Design review of a minibinder against a Frankiaceae recombinase domain

This site posed a problem of mixed chemistry. Its helices presented tryptophans and aliphatic side chains among arginines, so a binder had to cover broad nonpolar surfaces while accommodating positive charge close by. The target was a resolvase/invertase-type recombinase catalytic domain-containing protein from Frankiaceae, and the binder was a 69-residue minibinder.

Target sequence: MVIVPDGVRALSFTRHAVGSMRELPVQRAVFTAACEAHGWSAGGSVCQIGRGLRAWWSVVRMVRSGAYDVVVVDTWERMSATEAGQLWVLSLLQRSGVRLLVARDGIDTGEPVGYGLVGALLDIWGREAVAR

Starting binder: ITERQIELGKELTELFDEYMEAEDEAAADGEVDADEVFDEYADEMEELANELFFGDADEDDDYFVEEFN

Structure prediction before any mutation:
């Protein structure tokens, strides 16, 4: 009996510098490898050119619609240079029930250890002190 | 993580929640184009998120990566 393949749809978020696309092939390769390793459907890709977040907001709109179950990025820096921004992204995706895989940094919110670690980091960030 | 970063995160979350509520209402009622709702909120969301995600934009714009061949 084969595993039902229709469950997980993956969306790639990529970023490269203005005027240089040399970083894009490695990010595409990382996404393809992650989909093959996990058996995910490679549903789409969104690319941000340069600094900015317009493409990220498109990712958010796509996952909010229920079209994708996991977002894959290459490294943390593709989304955010600061720890605070990284935690904000994690909290957003957790609220939405969408898995995040940061493939080269080894973060996967879909794994039991990764999920628990994200929760602990959010508590340390300061929500625990306010909420309790 | 600083108090400024916490405040930025709270403000961004509030603005994002307002945007999502407005987009849901537009989708449900058909009164407003969803793309126009996004455009209404996008500039402010990006301004807050840019500082939160990349720090001081004037001095921390190191994310653009251009390498020598």
């Amino acid at each position: 009996m084969v595993i039902v393949p229709d469950g997980v749809r993956a969306l790639s978020f990529t970023r490269h510098a203005v005027g240089s696309m040399r970083e894009l092939p490695v990010q595409r390769a990382v996404f393809t490898a992650a989909c093959e390793a996990h058996g995910w459907s490679a549903g789409g890709s969104v690319c941000q050119i340069g600094r900015g977040l317009r493409a990220w907001w498109s990712v958010v709109r796509m996952v909010r619609s229920g079209a994708y179950d996991v977002v894959v990025v290459d490294t943390w820096e593709r989304m955010s240079a600061t720890e605070a921004g990284q935690l904000w992204v994690l909290s957003l995706l957790q609220r939405s029930g969408v898995r995040l895989l940061v493939a080269r940094d080894g973060i996967d919110t879909g794994e039991p250890v990764g999920y628990g670690l994200v929760g602990a980091l959010l508590d340390i960030w300061g929500r625990e002190a306010v909420a309790r | 993580i600083t108090e400024r970063q916490i405040e930025l995160g709270k403000e961004l979350t509030e603005l994002f929640d307002e945007y999502m509520e407005a987009e849901d209402e537009a989708a449900a009622d058909g009164e407003v184009d969803a793309d126009e709702v996004f455009d209404e909120y996008a500039d402010e969301m990006e301004e807050l998120a840019n500082e939160l995600f990349f720090g001081d934009a004037d001095e921390d714009d190191d994310y653009f990566v251009e390498e020598f061949n």

All structures and binding effects described here were computed, and none was measured.

At the start, the binder's first helix laid L12 and F16 against target W57, with L12 also reaching target W88. Its second helix added F38, L52 and F53 to this nonpolar region, while acidic residues on both helices paired with target arginines. Each step was made on the best design so far and compared with it.

Step 1 combined L12W, Y19K and G55H, and was predicted to be deleterious. Binder L12 had rested against target W57 and W88, Y19 had hydrogen-bonded to target R61, and loop residue G55 had grazed target T82. The variant could not be placed reliably. A bulky indole may have crowded the target tryptophans, but no single change could be blamed.

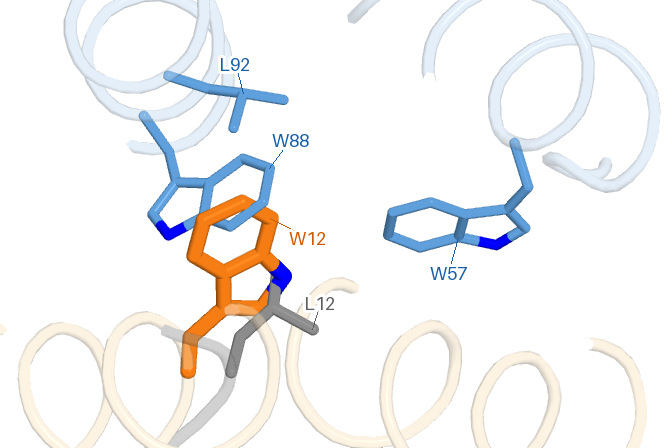
L12W overlaid on the earlier pose, with the old side chain gray, the new one orange, and target W57, W88 and L92 blue. Dashes in these pictures mark polar contacts in a single prediction; the text follows the consensus of the predictions, so the two can differ.

Step 2, D35E with Y63I, was predicted to be neutral. Lengthening the acid on the second helix cost its salt bridge to target R61, while strand position 63 held no stable contact before or after. The bridge appeared dispensable, perhaps because binder E23 also paired with that arginine.

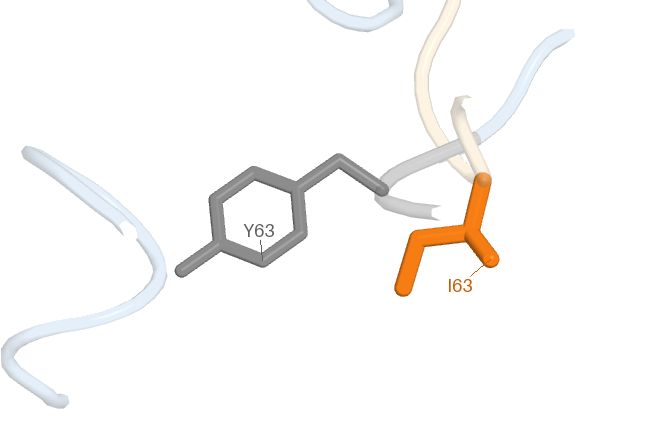
Y63I with the old binder overlaid on the new pose and no target residue near enough to show.

For Y63D in step 3, the prediction was again neutral. Like tyrosine, aspartate found no lasting partner, although the binder shifted and its F54 backbone lost a hydrogen bond to target R51.

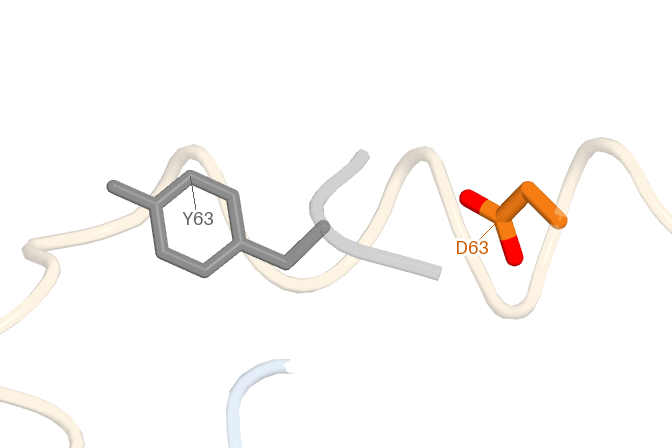
Y63D with the old binder superimposed on the new pose and no target residue in range.

Step 4 paired I6Q with L52F and had a neutral predicted effect. On the first helix, position 6 went from brushing target W125 to contacting target A129. The new phenylalanine kept leucine's contact with target W88 but lost the one with A84 and the backbone hydrogen bond to T82. Binder E46 gained a hydrogen bond to the target R54 backbone, so gains may have offset losses.

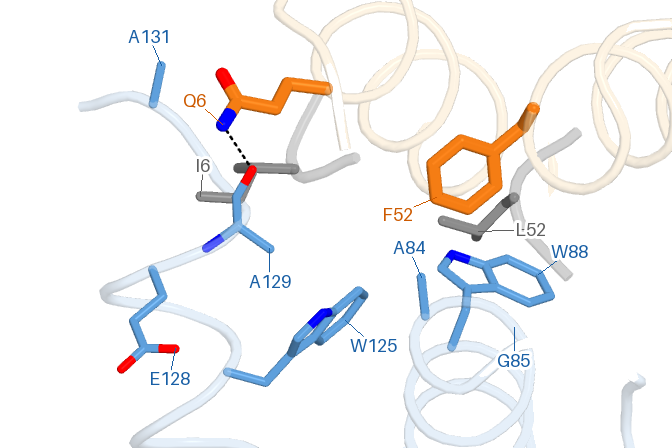
L52F and I6Q among target residues including A84, W88, W125 and A129.

D17E, in step 5, was predicted to be neutral. Either acid formed a salt bridge from the first helix to target R95, whose flexible side chain presumably accommodated the extra methylene.

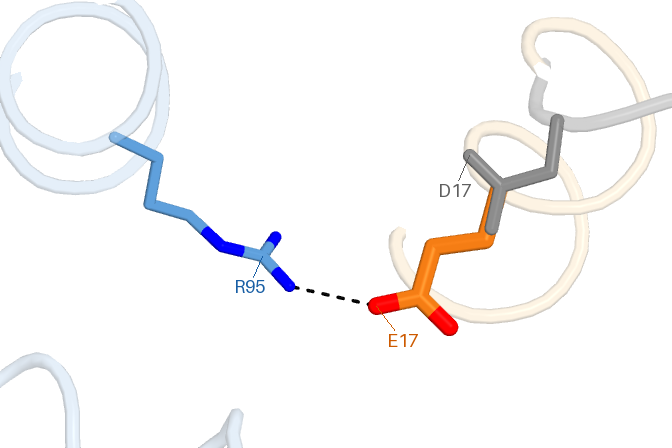
D17E beside target R95.

In step 6, Y63L gave a neutral prediction. Position 63 still had no consistent contact, and a new salt bridge between binder D62 and target R51 brought no evident advantage.

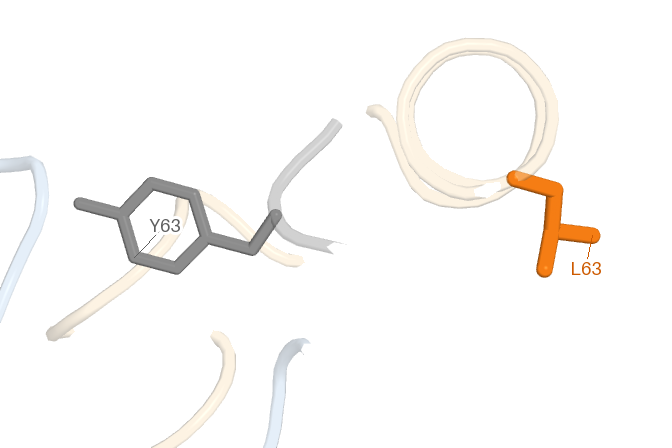
Y63L with the old binder overlaid on the new pose and no target residue close by.

Step 7 introduced A57V, also predicted to be neutral. This previously unengaged loop position gained a backbone hydrogen bond to target R51 as binder F54 lost its own, apparently an even exchange. The starting sequence remained the best design so far.

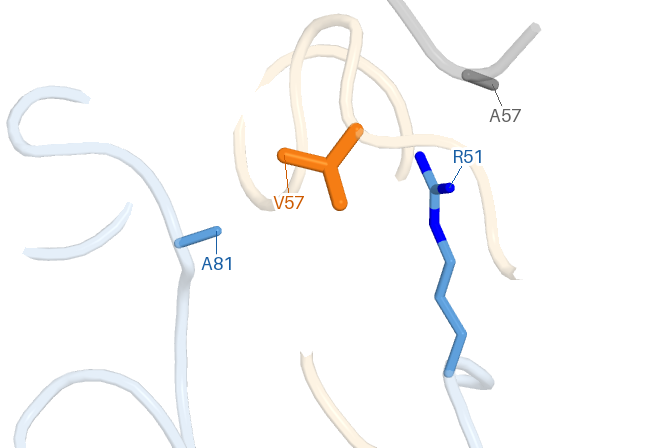
A57V near target R51 and A81, with the old binder placed on the new pose.

The predicted effect of I1M in step 8 was positive. Isoleucine at the binder's N-terminus had only skimmed target A84 and L87, whereas methionine settled against both and reached I124 and W125. Its longer, unbranched chain probably suited this nonpolar patch better. Binder I6 and K10 also engaged target W125, and the binder D58 backbone bonded to target R51. I1M was carried forward.

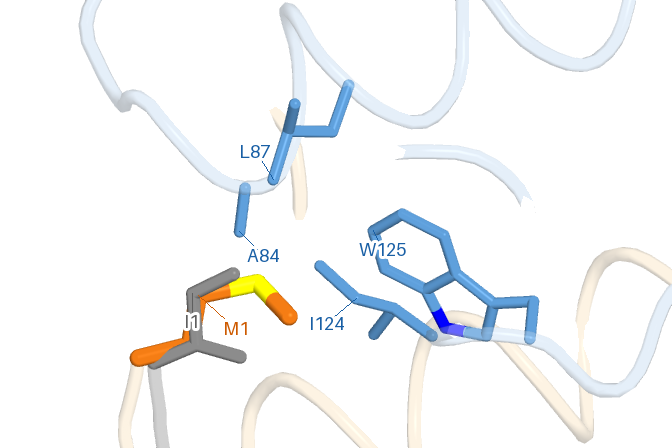
I1M with target A84, L87, I124 and W125.

Step 9 brought together E46I, F53Y and D58K, and was predicted to be strongly deleterious. Binder E46 had hydrogen-bonded to target W57 and the L53 backbone, and binder D58 to target R51. Binder F53 had nestled among target L53, S80, G85, W88 and V89. No dependable pose emerged for the variant. Burying a tyrosine hydroxyl or removing glutamate's hydrogen bonds could each have been costly, but the changes were not separated.

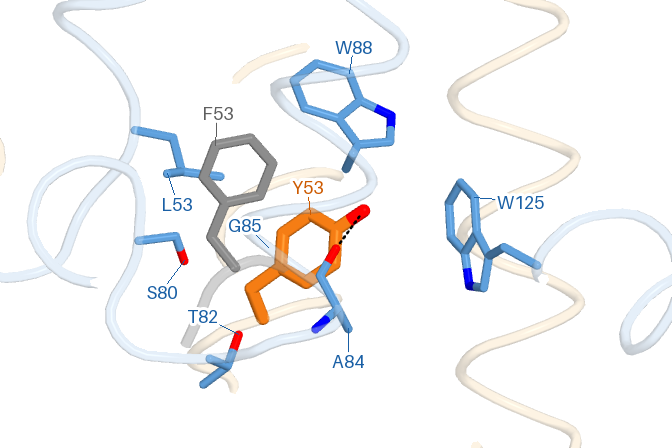
F53Y among target residues including L53, S80, G85 and W88.

F53L and D60L, in step 10, had a negative predicted effect. Leucine at binder position 53 lost the ring's contacts with target W88 and V89 and the backbone hydrogen bonds to target S80, A81 and T82. Loop position 60 went from grazing target R51 to touching target V18. The binder shifted, and its D43 lost the salt bridge to target R54. Leucine may have been too small to anchor this region, though D60L could also have contributed.

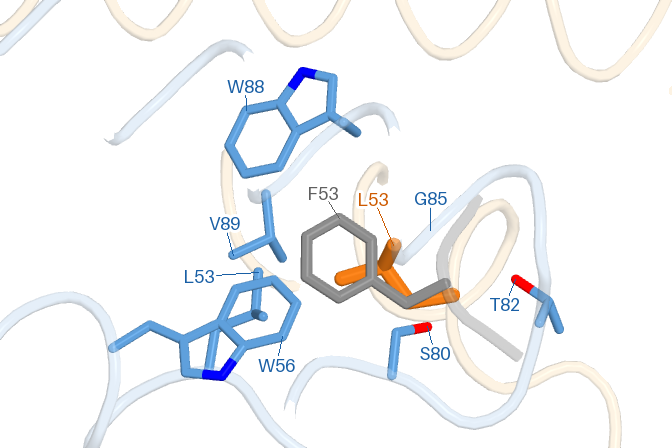
Binder F53L with target L53, W56, S80, T82, G85, W88 and V89.

Step 11, G9S, was predicted to be beneficial. Glycine in the first helix had scarcely reached target W88 and W125, while serine rested against W125. A small side chain plausibly filled a gap and steadied the helix. Binder F54 gained contact with target M79, although the contacts of binder M1 with target I124, and of binder I6 and K10 with target W125, disappeared. G9S was kept.

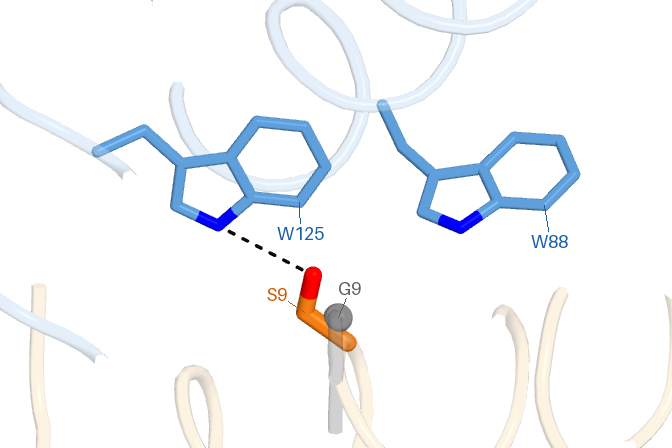
G9S beside target W88 and W125.

For Q5L with F38Y in step 12, the predicted effect was strongly negative. Position 5 on the first helix touched target A84 either way. The ring at position 38 stayed on target W57 but exchanged R61 for R54, and binder F54 lost its packing against target M79 and S80. These modest differences did not explain so large an effect.

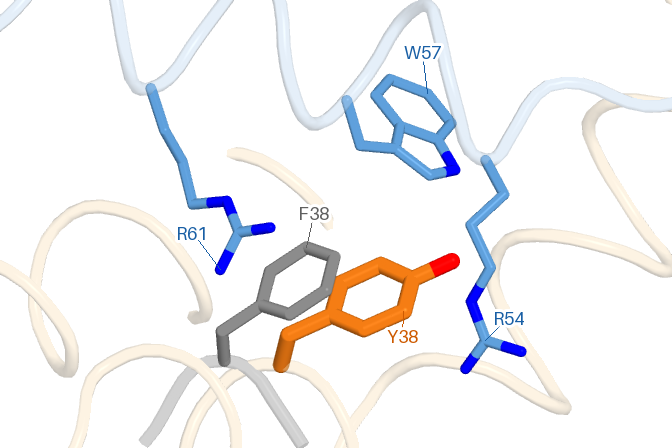
F38Y with target R54, W57 and R61.

Step 13 combined D35Y and L52M and was predicted to be deleterious. Tyrosine replaced the salt bridge to target R61 with simple packing. Methionine retained target W88 and the backbone bond to T82, but lost A84. Both losses had been tolerated in earlier steps, so their combination, or the new side chains themselves, may have been responsible.

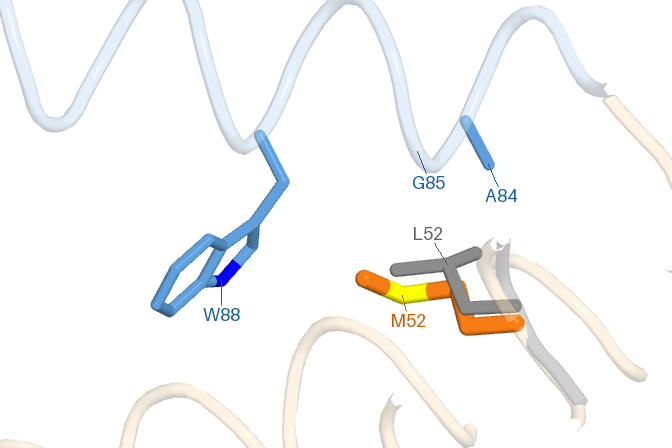
L52M with target A84, G85 and W88.

M20V and A42V, in step 14, had a positive predicted effect. Position 20 on the first helix stayed against target R64. On the second helix, alanine had hardly reached target R54, whereas valine contacted both R54 and W57. Binder E46 traded its hydrogen bond to target W57 for a salt bridge to R54. Better filling at position 42 was a plausible explanation, but neither change was tested alone. Both were carried forward.

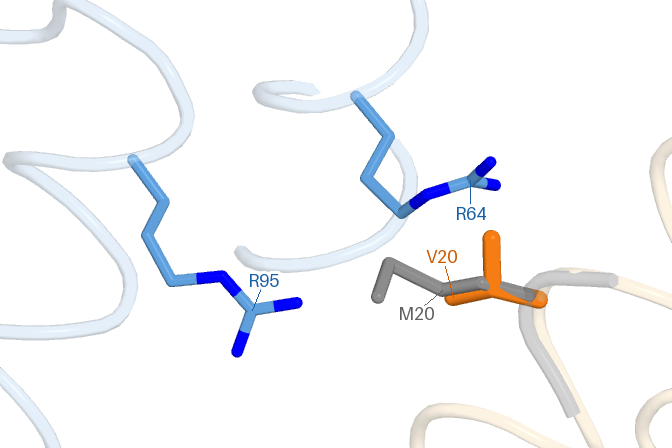
M20V with target R64 and R95.

In step 15, F16I was predicted to be strongly deleterious. Phenylalanine had spanned target W57, V60, W88 and L92, and isoleucine reached only W88. Binder V42 also lost its contacts with target R54 and W57. The shorter, branched side chain seemed unable to replace a flat ring bridging two target helices.

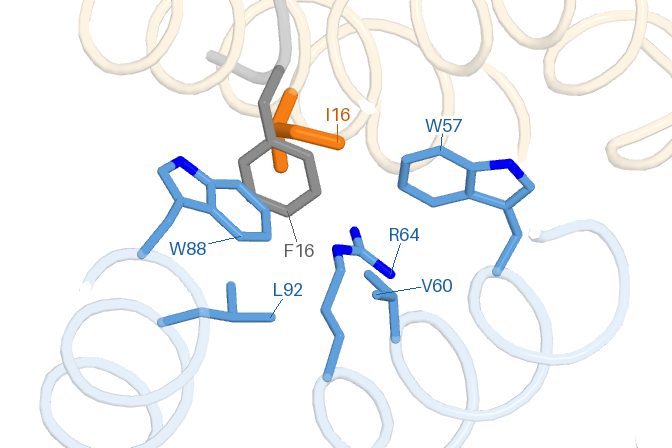
F16I with target W57, V60, R64, W88 and L92.

Step 16, E46Y with Y63E, had a negative predicted effect. Tyrosine at position 46 still touched target L53 but gave up the hydrogen bond to its backbone and the salt bridge to target R54. Previously unengaged, position 63 formed backbone hydrogen bonds with target Q48 and I49, and binder D62 gained bonds too. These additions apparently did not offset the losses, which included binder F54's contact with target M79.

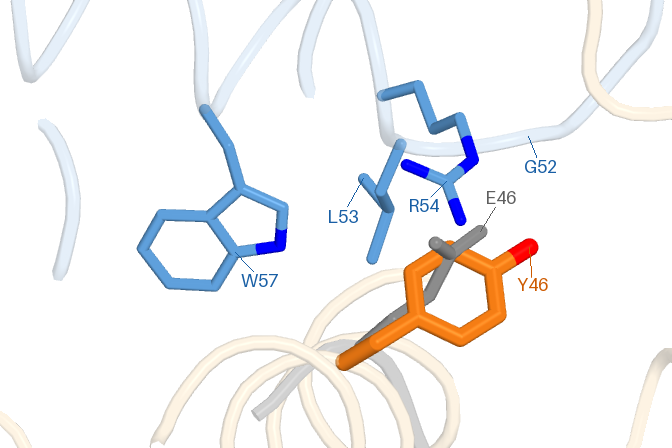
E46Y with target G52, L53, R54 and W57.

The prediction for S9A and E46D in step 17 was neutral, and neither was kept. Serine 9 by then only brushed target W88, while alanine lay against target W125. Aspartate preserved the salt bridge to target R54 and exchanged the L53 backbone bond for one to W57. Smaller side chains seemed acceptable at both positions.

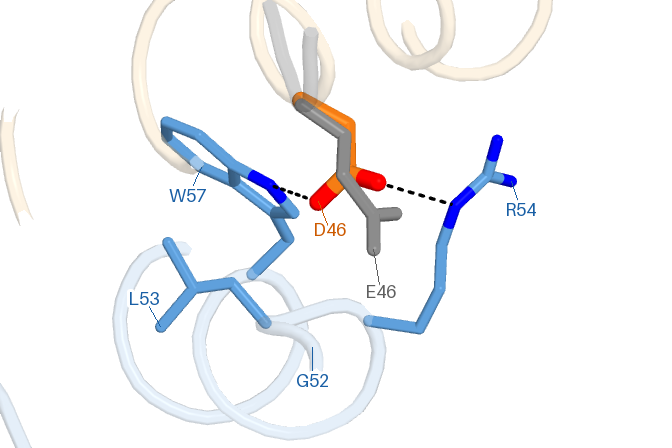
E46D beside target G52, L53, R54 and W57.

L52R, in step 18, had a strongly negative predicted effect. Leucine had covered target A84 and W88 and bonded through its backbone to T82, whereas arginine held no stable contact. The pose moved, and binder T13 and F16 both lost target W88. A charged group probably suited this nonpolar surface poorly.

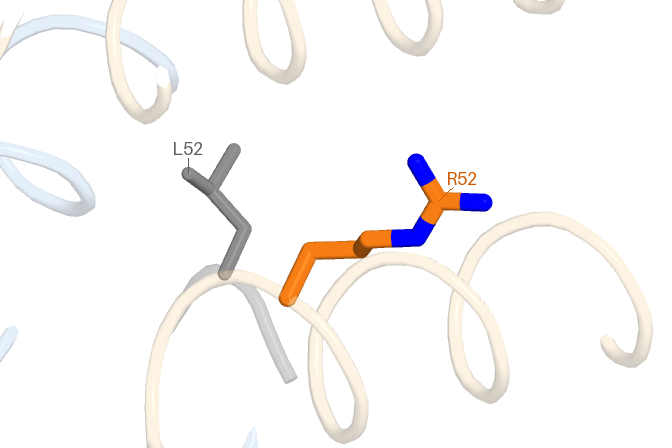
L52R with the old binder overlaid on the new pose and no target residue near enough to draw.

Step 19 combined F16Y, F38Y and E46S, and was predicted to be beneficial. Both tyrosines preserved their predecessors' contacts, Y16 with target W57, V60, W88 and L92, and Y38 with target W57 and R61. Serine gave up glutamate's interactions with target L53 and R54 and hydrogen-bonded to W57, which gained contact with binder L12 and lost it with binder A49. No one change could be credited, but F38Y was evidently acceptable here despite step 12, and the salt bridge at position 46 was not essential. All three were kept.

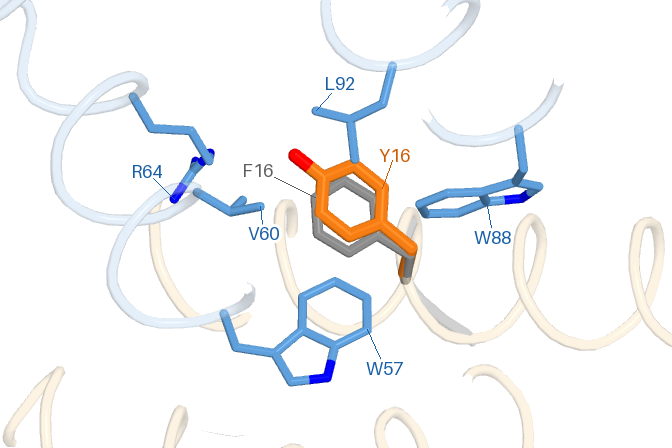
F16Y with target W57, V60, R64, W88 and L92.

The best design overall carried I1M, G9S, F16Y, M20V, F38Y, A42V and E46S. It was predicted to be far better than the start, with a confidently modelled interface.

Final binder: MTERQIELSKELTELYDEYVEAEDEAAADGEVDADEVYDEYVDEMSELANELFFGDADEDDDYFVEEFN

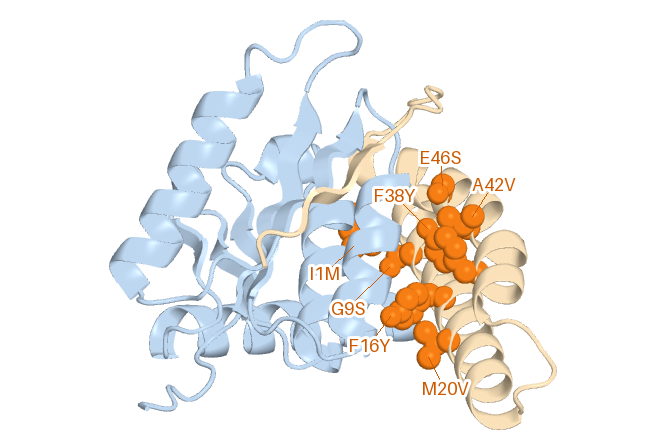
The final complex, with the target pale blue, the binder pale orange and the side chains that differ from the start as orange spheres.

The predictions favored a binder that covered target W57 and W88 with closely fitting, largely nonpolar side chains. That meant an aromatic ring at binder position 16, phenylalanine at 53 and leucine at 52, where phenylalanine also appeared tolerable. Methionine at 1 and serine at 9, both near target W125, each helped alone. Valines at 20 and 42, and tyrosines at 16 and 38 with serine at 46, were favored only as sets.

Around that core, the favored design kept binder D17, E23, D24, D35 and D43 paired with target arginines, with some latitude in acid length at 17 and 35. Its C-terminal segment made backbone bonds along target G43 to I49, though no side-chain preference emerged at binder position 63. The predictions argued most clearly against isoleucine at 16 and arginine at 52. Less certainly, because other changes accompanied them, they disfavored replacing F53 or placing leucine at 5, tryptophan at 12, or a bulky hydrophobic residue at 46.